# A nanobody against a Methanothrix plasmid stabilization protein

The surface covered by this nanobody was a short strand and the adjoining helical face of a plasmid stabilization system protein from unclassified Methanothrix.

Target sequence: MSYDVLLSDAVSDYLKSQDRSRQKDILKHLYEMKVDPFKGDVMRLKPPLQRLYRKRIGSDRLLFSIRGEDVYLELMGDRSQIHGLAKRLERNRG

Starting nanobody: QVQLQESGGGLVQAGGSLRLSCAASGTTVSSNTMGWYRQAPGKEREFVAAIFSDGSTNYADSVKGRFTISRDNAKNTVYLQMNSLKPEDTAVYYCAVLRIDYRLGILLAYWGQGTQVTVSS

This is the structural model for those sequences.
């Protein structure tokens, strides 16, 4: 089974802003998520953020959600900022 | 139309080696990220290796040091050299073209048909 992996503008911009070494490391994990989104260090966030999962990629955290066969890469950032970003994401959700 | 045709699979004893080939048409291997995935019976398909357009590579932890992805741009072909094979490497191996379309915000994969690798103990 293969998932459609969809990148938010925020994740696309984050990925493009990284040096080549970090881009390749992130891409490896995205390629793995294409067939298994829960591979590696993945946890579901607690209420009220339970729609989101957090995946550890080195020093970075990737927030994503799943709807059917779609994996939405919502946000990416460092450990210290990711929870605050997740709260803003959920507050602004239409 | 992108087409990928894998070959080189077969039966091999543990500790042995195989080289898989993936001939591409409808795309240029050097302008894409090319990958290998595998699927064992009753398991999810898993990532094995990728070679980026700049020639750099990534590997799944389970195959690092044993498998080497490479390409021959003149033949438009990608290879997976598999050494020190183990029974747990038994799977159908799939070649893939991997693209990120930033305009659409999507990671695309185009799959080959697969080639069987069986490692006997």
């Amino acid at each position: 089974m293969s998932y459609d992996v969809l990148l938010s503008d925020a994740v696309s911009d984050y990925l493009k802003s990284q040096d080549r070494s970090r881009q390749k490391d992130i891409l490896k994990h995205l390629y793995e998520m294409k067939v298994d989104p829960f591979k590696g260090d993945v946890m579901r966030l607690k209420p009220p953020l339970q729609r989101l999962y957090r995946k550890r990629i080195g020093s970075d955290r990737l927030l994503f959600s799943i709807r059917g066969e779609d994996v939405y890469l919502e946000l990416m950032g460092d450990r210290s900022q990711i929870h605050g970003l997740a709260k803003r994401l959920e507050r602004n959700r239409g | 139309q992108v087409q990928l045709q894998e070959s080189g699979g077969g039966l091999v004893q543990a500790g042995g080696s195989l080289r898989l080939s993936c001939a591409a048409s409808g795309t240029t291997v050097s302008s894409n990220t090319m990958g290998w995935y595998r699927q064992a019976p009753g398991k999810e398909r898993e990532f094995v290796a990728a070679i980026f357009s700049d020639g750099s590579t990534n590997y799944a932890d389970s195959v690092k040091g044993r498998f080497t992805i490479s390409r021959d741009n003149a033949k438009n072909t990608v290879y997976l050299q598999m050494n020190s094979l183990k029974p747990e490497d038994t799977a159908v191996y799939y070649c893939a073209v991997l693209r990120i379309d930033y305009r659409l915000g999507i990671l695309l994969a185009y799959w080959g048909q697969g080639t069987q690798v069986t490692v006997s103990s």

All structures and binding changes came from computation, and none was measured at the bench. Numbering runs sequentially along each chain, without an antibody scheme.

At the start, the binder's CDR3 loop paired with the target strand at Val5 and Leu7, while CDR2 faced target Arg20, Lys24 and Lys28. Both loops and the framework touched target Tyr31. Each trial mutated the incumbent, the best binder up to that point.

## The strand and Tyr31

In trial 1, when it came to G105A+I106L, predicted binding got much worse. Binder Gly105 had made a backbone hydrogen bond with target Leu7, and Ile106 had rested against target Leu6. The variant had no reliable placement, so its contacts could not be read.

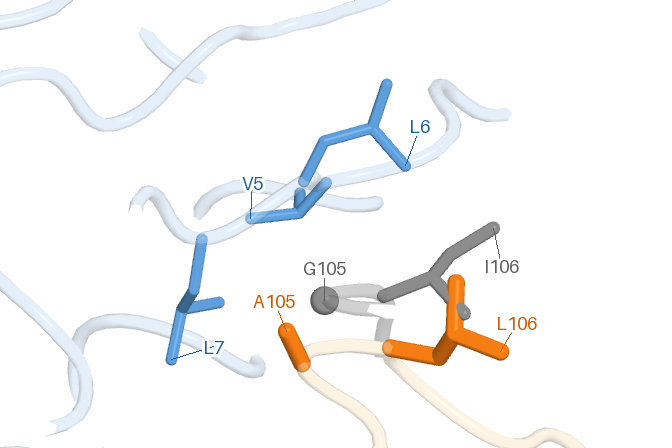
G105A+I106L beside target Val5, Leu6 and Leu7, with old side chains in gray, new ones in orange and target residues in blue. Throughout, dashed lines are the polar contacts of just the one model drawn; the text follows the consensus of the predictions, so the two can differ.

With L98M+G105A in trial 2, modelled binding weakened sharply. Binder Met98 still touched target Tyr31, and Ala105 kept the backbone bond while adding side-chain contact with target Leu7. However, binder Tyr37, Phe47 and Ala50 all lost their contacts with Tyr31, suggesting that the nanobody sat less snugly around the ring.

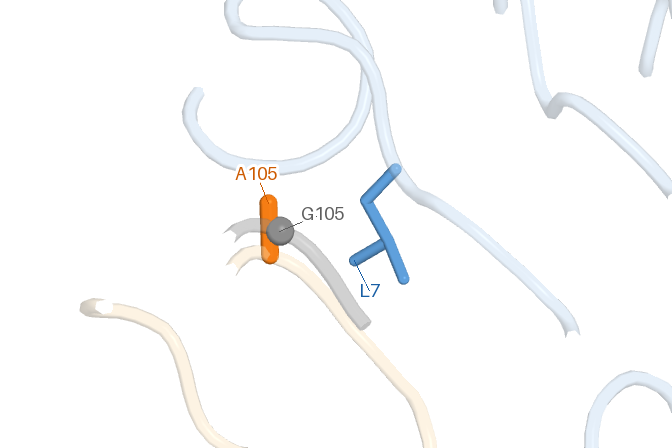
G105A beside target Leu7.

Trial 3, F52E+I106T, amounted to a large upgrade in predicted binding and became the incumbent. Binder Phe52 had lain against target Lys24, Leu27 and Tyr31, whereas Glu52 touched only Tyr31 and hydrogen-bonded to it. Thr106 traded contact with target Leu6 for a hydrogen bond to the Val5 backbone. Target Lys24 also changed partners, exchanging polar bonds with binder Asp54 and Ser56 for bonds with Thr57 and Asn58. Well-placed polar groups may have suited these sites, though neither mutation could be credited alone.

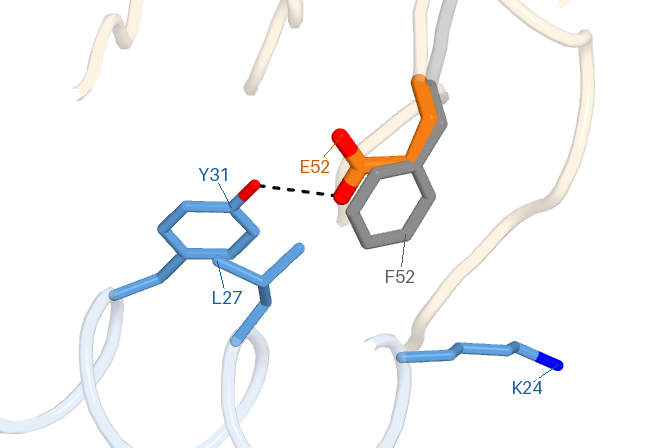
F52E with target Lys24, Leu27 and Tyr31.

Trial 4 carried N58D+G105E and fell far below the incumbent in computed binding. No dependable model of the complex emerged. Binder Asn58 had hydrogen-bonded to the backbone of target Lys24, and aspartate lacks its amide donor. Glu105 also put bulk and charge where the binder paired with the target strand.

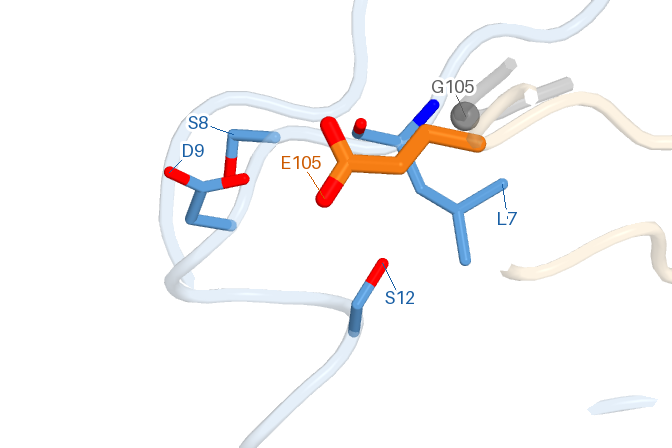
G105E near target Leu7, Ser8, Asp9 and Ser12.

In trial 5, the T106I+A109D variant's predicted hold was about unchanged, and the incumbent stayed. Restoring binder Ile106 swapped the bond to target Val5 for the old contact with Leu6. Binder Asp109 formed a salt bridge with target Lys34 but approached the like charge of target Asp4, and binder Leu107 lost some packing. Gains and losses may have cancelled.

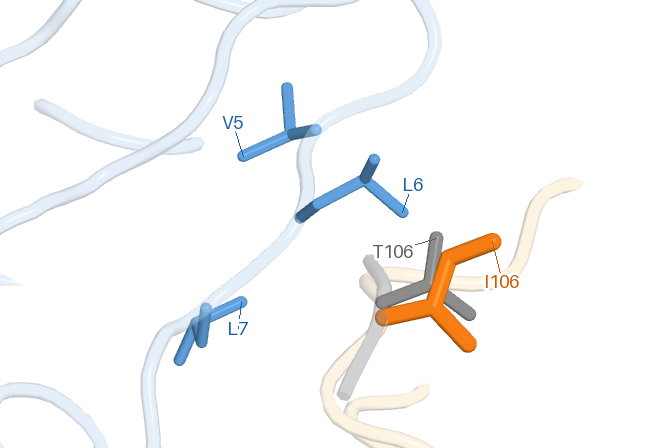
T106I beside target Val5, Leu6 and Leu7.

## The helical face

For this binder, Y102R+A109L in trial 6 severely hindered predicted binding. Binder Tyr102 had leaned on target Ser12 and Lys16, and Ala109 on target Lys34. Arginine could have been repelled by Lys16, or leucine crowded by Lys34, but the variant's position was too uncertain to tell.

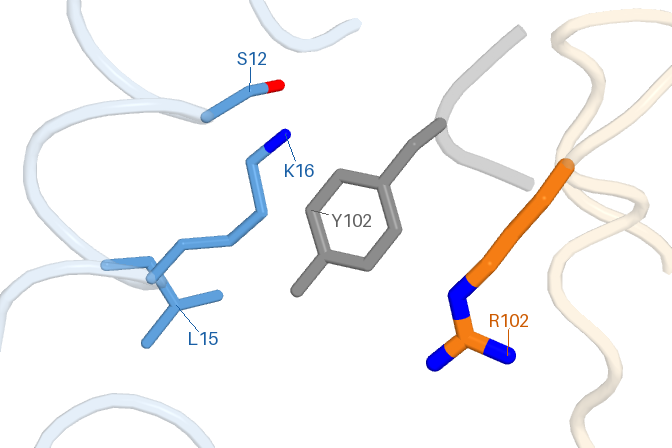
Y102R overlaid on the incumbent's pose, with target Ser12, Leu15 and Lys16.

When it came to N58K+T106F in trial 7, computed binding got much worse, and no credible pose was found. Binder Lys58 brought positive charge to a site between target Lys24 and Lys28. Phe106 replaced the hydroxyl that had bonded to target Val5 with a bulky ring. Either could have been responsible.

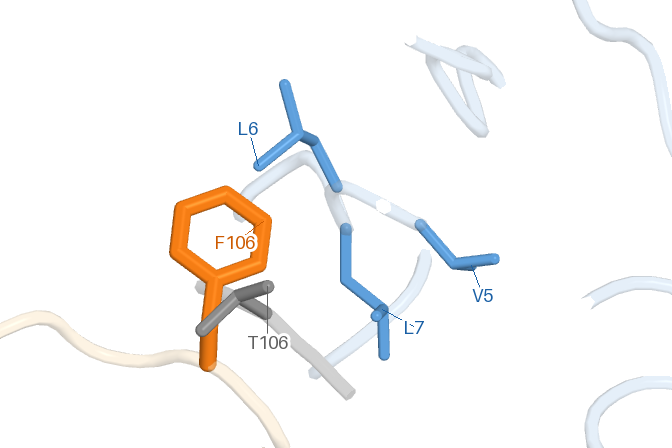
T106F overlaid on the incumbent's pose, with target Val5, Leu6 and Leu7.

With N58H+Y59H in trial 8, predicted binding weakened. Binder His58 still lay against target Lys24 and Lys28 but lost asparagine's bond to the Lys24 backbone. His59 only grazed Lys28, to which the Tyr59 backbone had been bonded. Binder Ser56 regained a bond to Lys24 as Thr57 lost one, apparently a poor exchange.

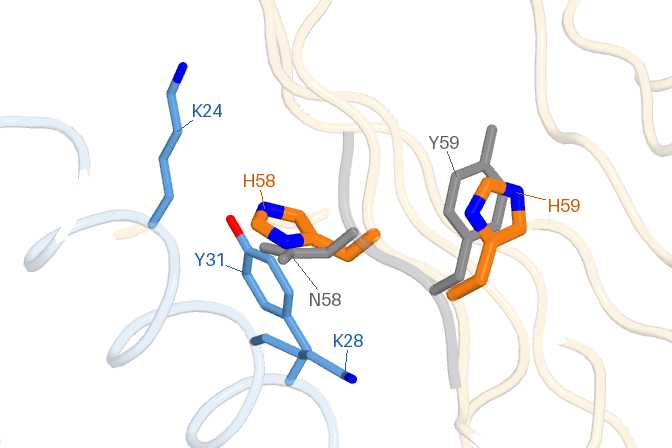
N58H+Y59H with target Lys24, Lys28 and Tyr31.

Trial 9, E52G+D54N, was a major downgrade to modelled binding and yielded no trustworthy pose. It removed the binder carboxylate that had bonded to target Tyr31 and neutralized the one paired with target Arg20. This basic face probably favored keeping at least one of those acids.

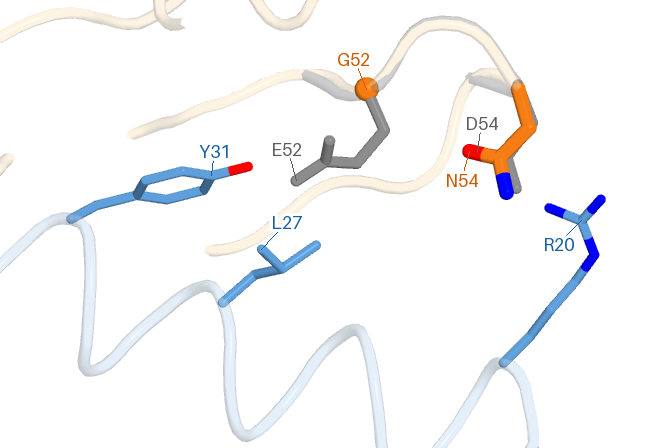
E52G+D54N overlaid on the incumbent's pose, with target Arg20, Leu27 and Tyr31.

## CDR3 and the end of CDR2

Trial 10 carried G105E+L108Y and underperformed the incumbent by far in predicted binding. Binder Glu105 kept the backbone bond to target Leu7 but sat near target Asp9, where repulsion was plausible. Binder Ile100 lost contact with Leu7, while Tyr108, like the leucine before it, only brushed target Lys34.

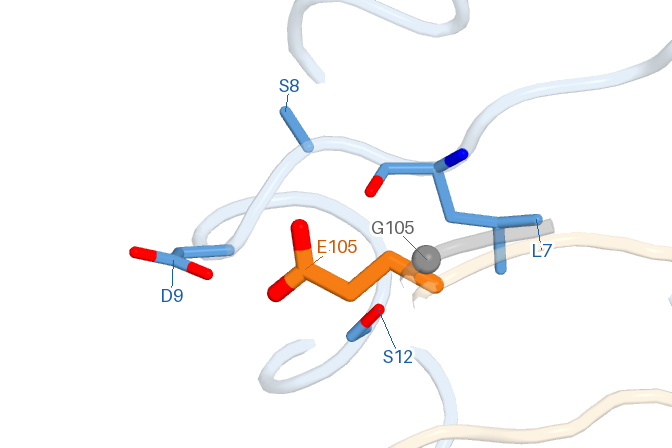
G105E near target Leu7, Ser8, Asp9 and Ser12.

In trial 11, the Y102V+L107M variant's computed hold was much weaker. Binder Val102 made no lasting contact, presumably being too short to reach target Ser12 and Lys16. Met107 preserved leucine's backbone bonds and its packing against target Val5, Leu30 and Tyr31, but both it and binder Ala109 stopped packing against target Lys34.

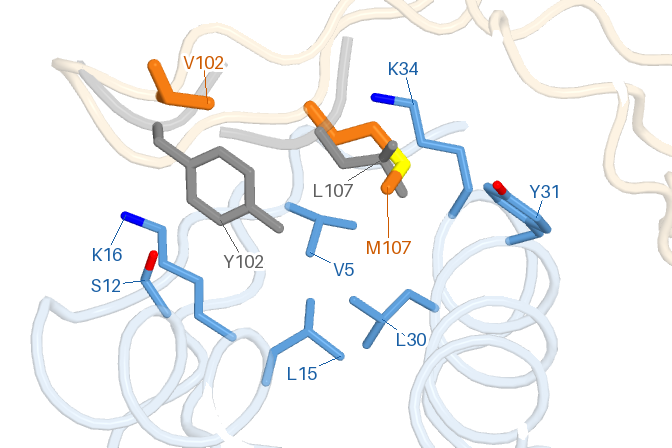
Y102V+L107M with target Val5, Ser12, Leu15, Lys16, Leu30, Tyr31 and Lys34.

For this binder, N58E+Y59D in trial 12 hindered predicted binding. Acids might seem suited to the nearby target lysines, yet neither formed a salt bridge. Binder Asp59 kept the backbone bond to target Lys28, but Glu58 and Thr57 lost their bonds to target Lys24. As in trial 8, the geometry of Asn58 appeared hard to replace.

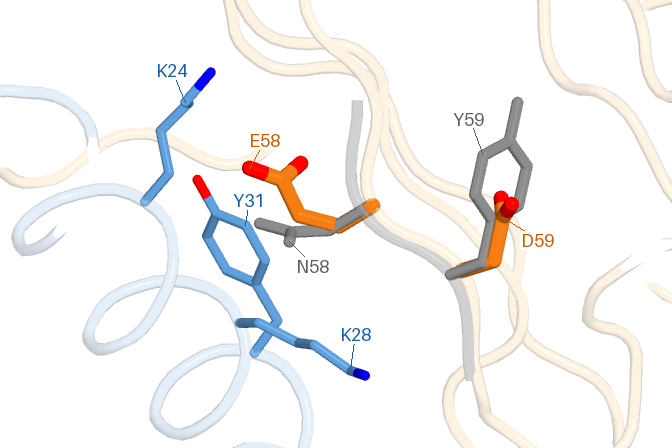
N58E+Y59D with target Lys24, Lys28 and Tyr31.

When it came to G105N+L107V in trial 13, modelled binding got much worse. Binder Asn105 added hydrogen bonds to target Leu7, Asp9 and Ser12, but the shorter Val107 no longer reached target Leu30. Binder Phe47 and Ala50 lost their packing against target Tyr31, and Glu52 its bond to it. New bonds at the rim seemingly could not offset a loosened center.

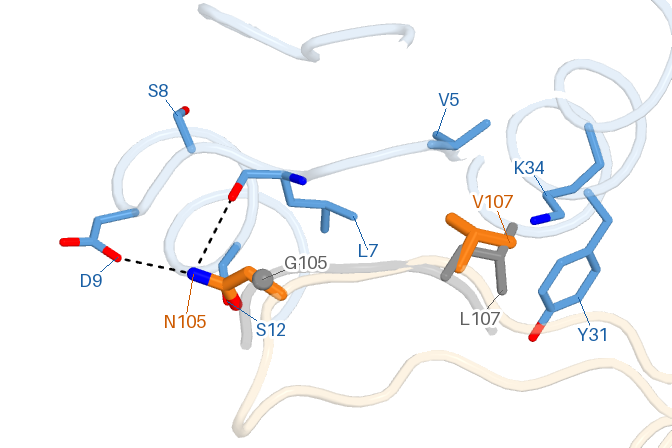
G105N+L107V with target Val5, Leu7, Ser8, Asp9, Ser12, Tyr31 and Lys34.

With V29F+Y59H in trial 14, predicted binding improved, and the variant became the incumbent. Neither valine nor phenylalanine at binder position 29, in CDR1, touched the target consistently. His59, this time beside an intact Asn58, kept the backbone bond to target Lys28. The contacts did not explain the gain.

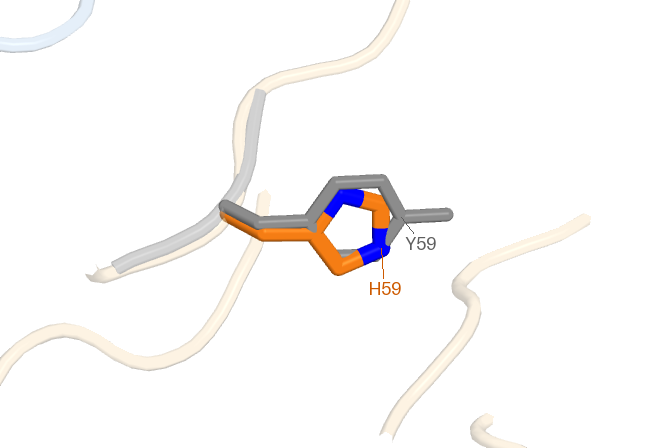
Y59H, with no target residue close enough to be drawn.

## From Leu7 across to Lys24

Trial 15, S56L+I100A, was a steep downgrade to computed binding. Binder Ser56 had touched target Lys24 and Ile100 had touched target Leu7, but neither replacement held a contact. The nanobody shifted, and its Tyr102 left target Ser12 and Lys16. Trimming Ile100 may have removed a support for CDR3.

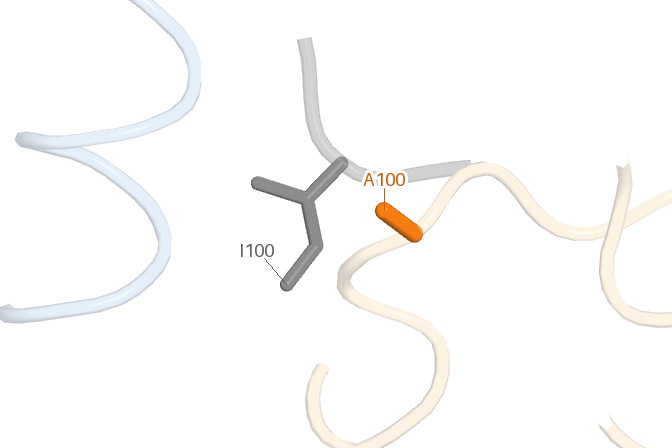
I100A with the old binder overlaid on the new pose and no target residue close enough to be drawn.

Trial 16 carried S56M+L98F and trailed the incumbent badly in predicted binding. Binder Met56 reached target Arg20 as well as Lys24, and Phe98 stayed against target Tyr31. Yet binder Ile100 lost target Leu7, and Leu107 lost its packing against target Lys34. The larger side chains may have nudged CDR3 out of place.

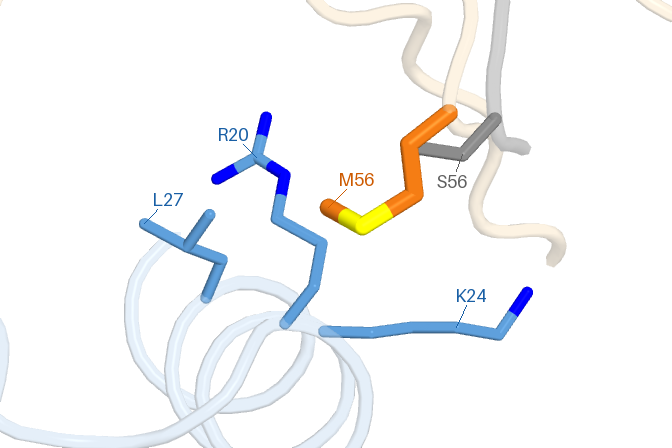
S56M with target Arg20, Lys24 and Leu27.

In trial 17, the E52N+G105E variant's modelled hold was far weaker, with no settled pose. Binder Asn52 was shorter than the glutamate that had bonded to target Tyr31, and uncharged. Glu105 again replaced the glycine opposite target Leu7, so the loss could not be pinned on position 52.

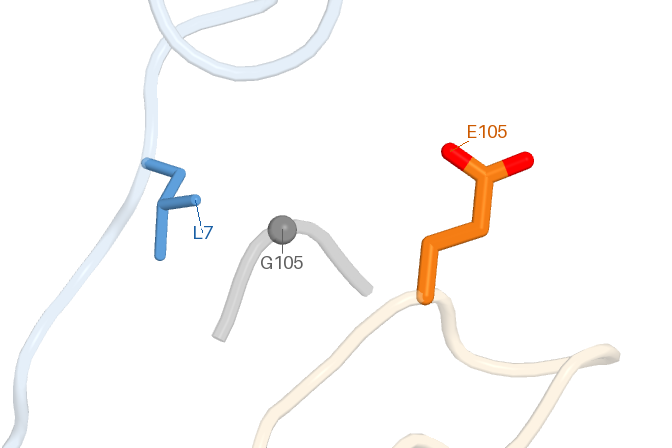
G105E overlaid on the incumbent's pose, with target Leu7.

For this binder, L98E+Y102F in trial 18 greatly hindered predicted binding and left its placement uncertain. Binder Glu98 put a charge where leucine had covered target Tyr31, which could be costly if buried. Phe102 also removed the hydroxyl from the ring that had rested on target Ser12 and Lys16.

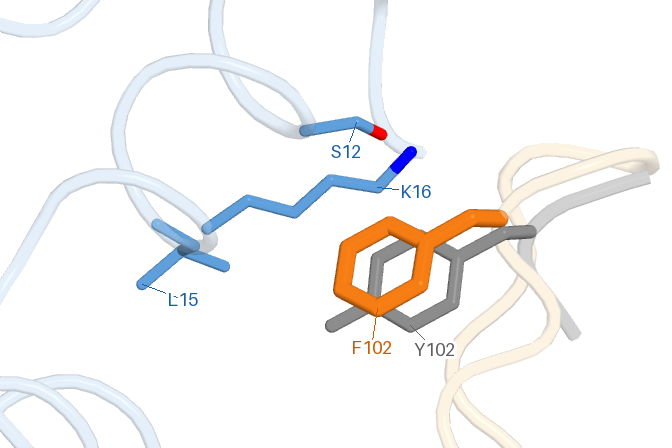
Y102F with target Ser12, Leu15 and Lys16.

## The whole interface

The best design came from trial 14 and carried V29F+F52E+Y59H+I106T. Its modelled interface was confident, and its predicted binding was far better than that of the start.

Final nanobody: QVQLQESGGGLVQAGGSLRLSCAASGTTFSSNTMGWYRQAPGKEREFVAAIESDGSTNHADSVKGRFTISRDNAKNTVYLQMNSLKPEDTAVYYCAVLRIDYRLGTLLAYWGQGTQVTVSS

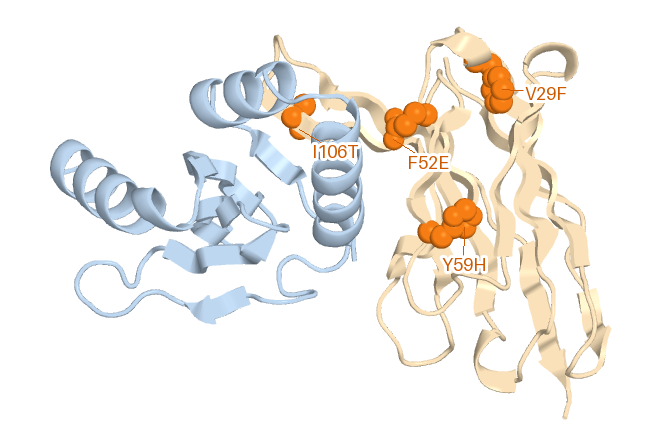
The final complex, with the target in pale blue, the binder in pale orange and the side chains that differ from the start as orange spheres.

The predictions favored enclosing target Tyr31 with binder Phe47, Ala50, Leu98 and Leu107, with Glu52 and Tyr37 supplying hydrogen bonds. Along the target strand, they favored backbone pairing through binder Gly105 and Leu107, supported by Ile100 against target Leu7. Position 106 suited threonine, although isoleucine was tolerated alongside Asp109. Binder Tyr102 provided an aromatic contact with target Ser12 and Lys16.

On the basic helical face, the predictions favored an acid at binder position 54 for target Arg20, a small serine at 56 and asparagine at 58 for the target Lys24 backbone. Framework Asp61 paired with target Lys28.

They disfavored any tested replacement of binder Gly105, Asn58, Leu98, Tyr102 or Leu107, as well as hydrophobic bulk at 56, and extra contacts did not compensate when the fit around target Tyr31 loosened. Because mutations always came in pairs, these preferences remained inferences about each position.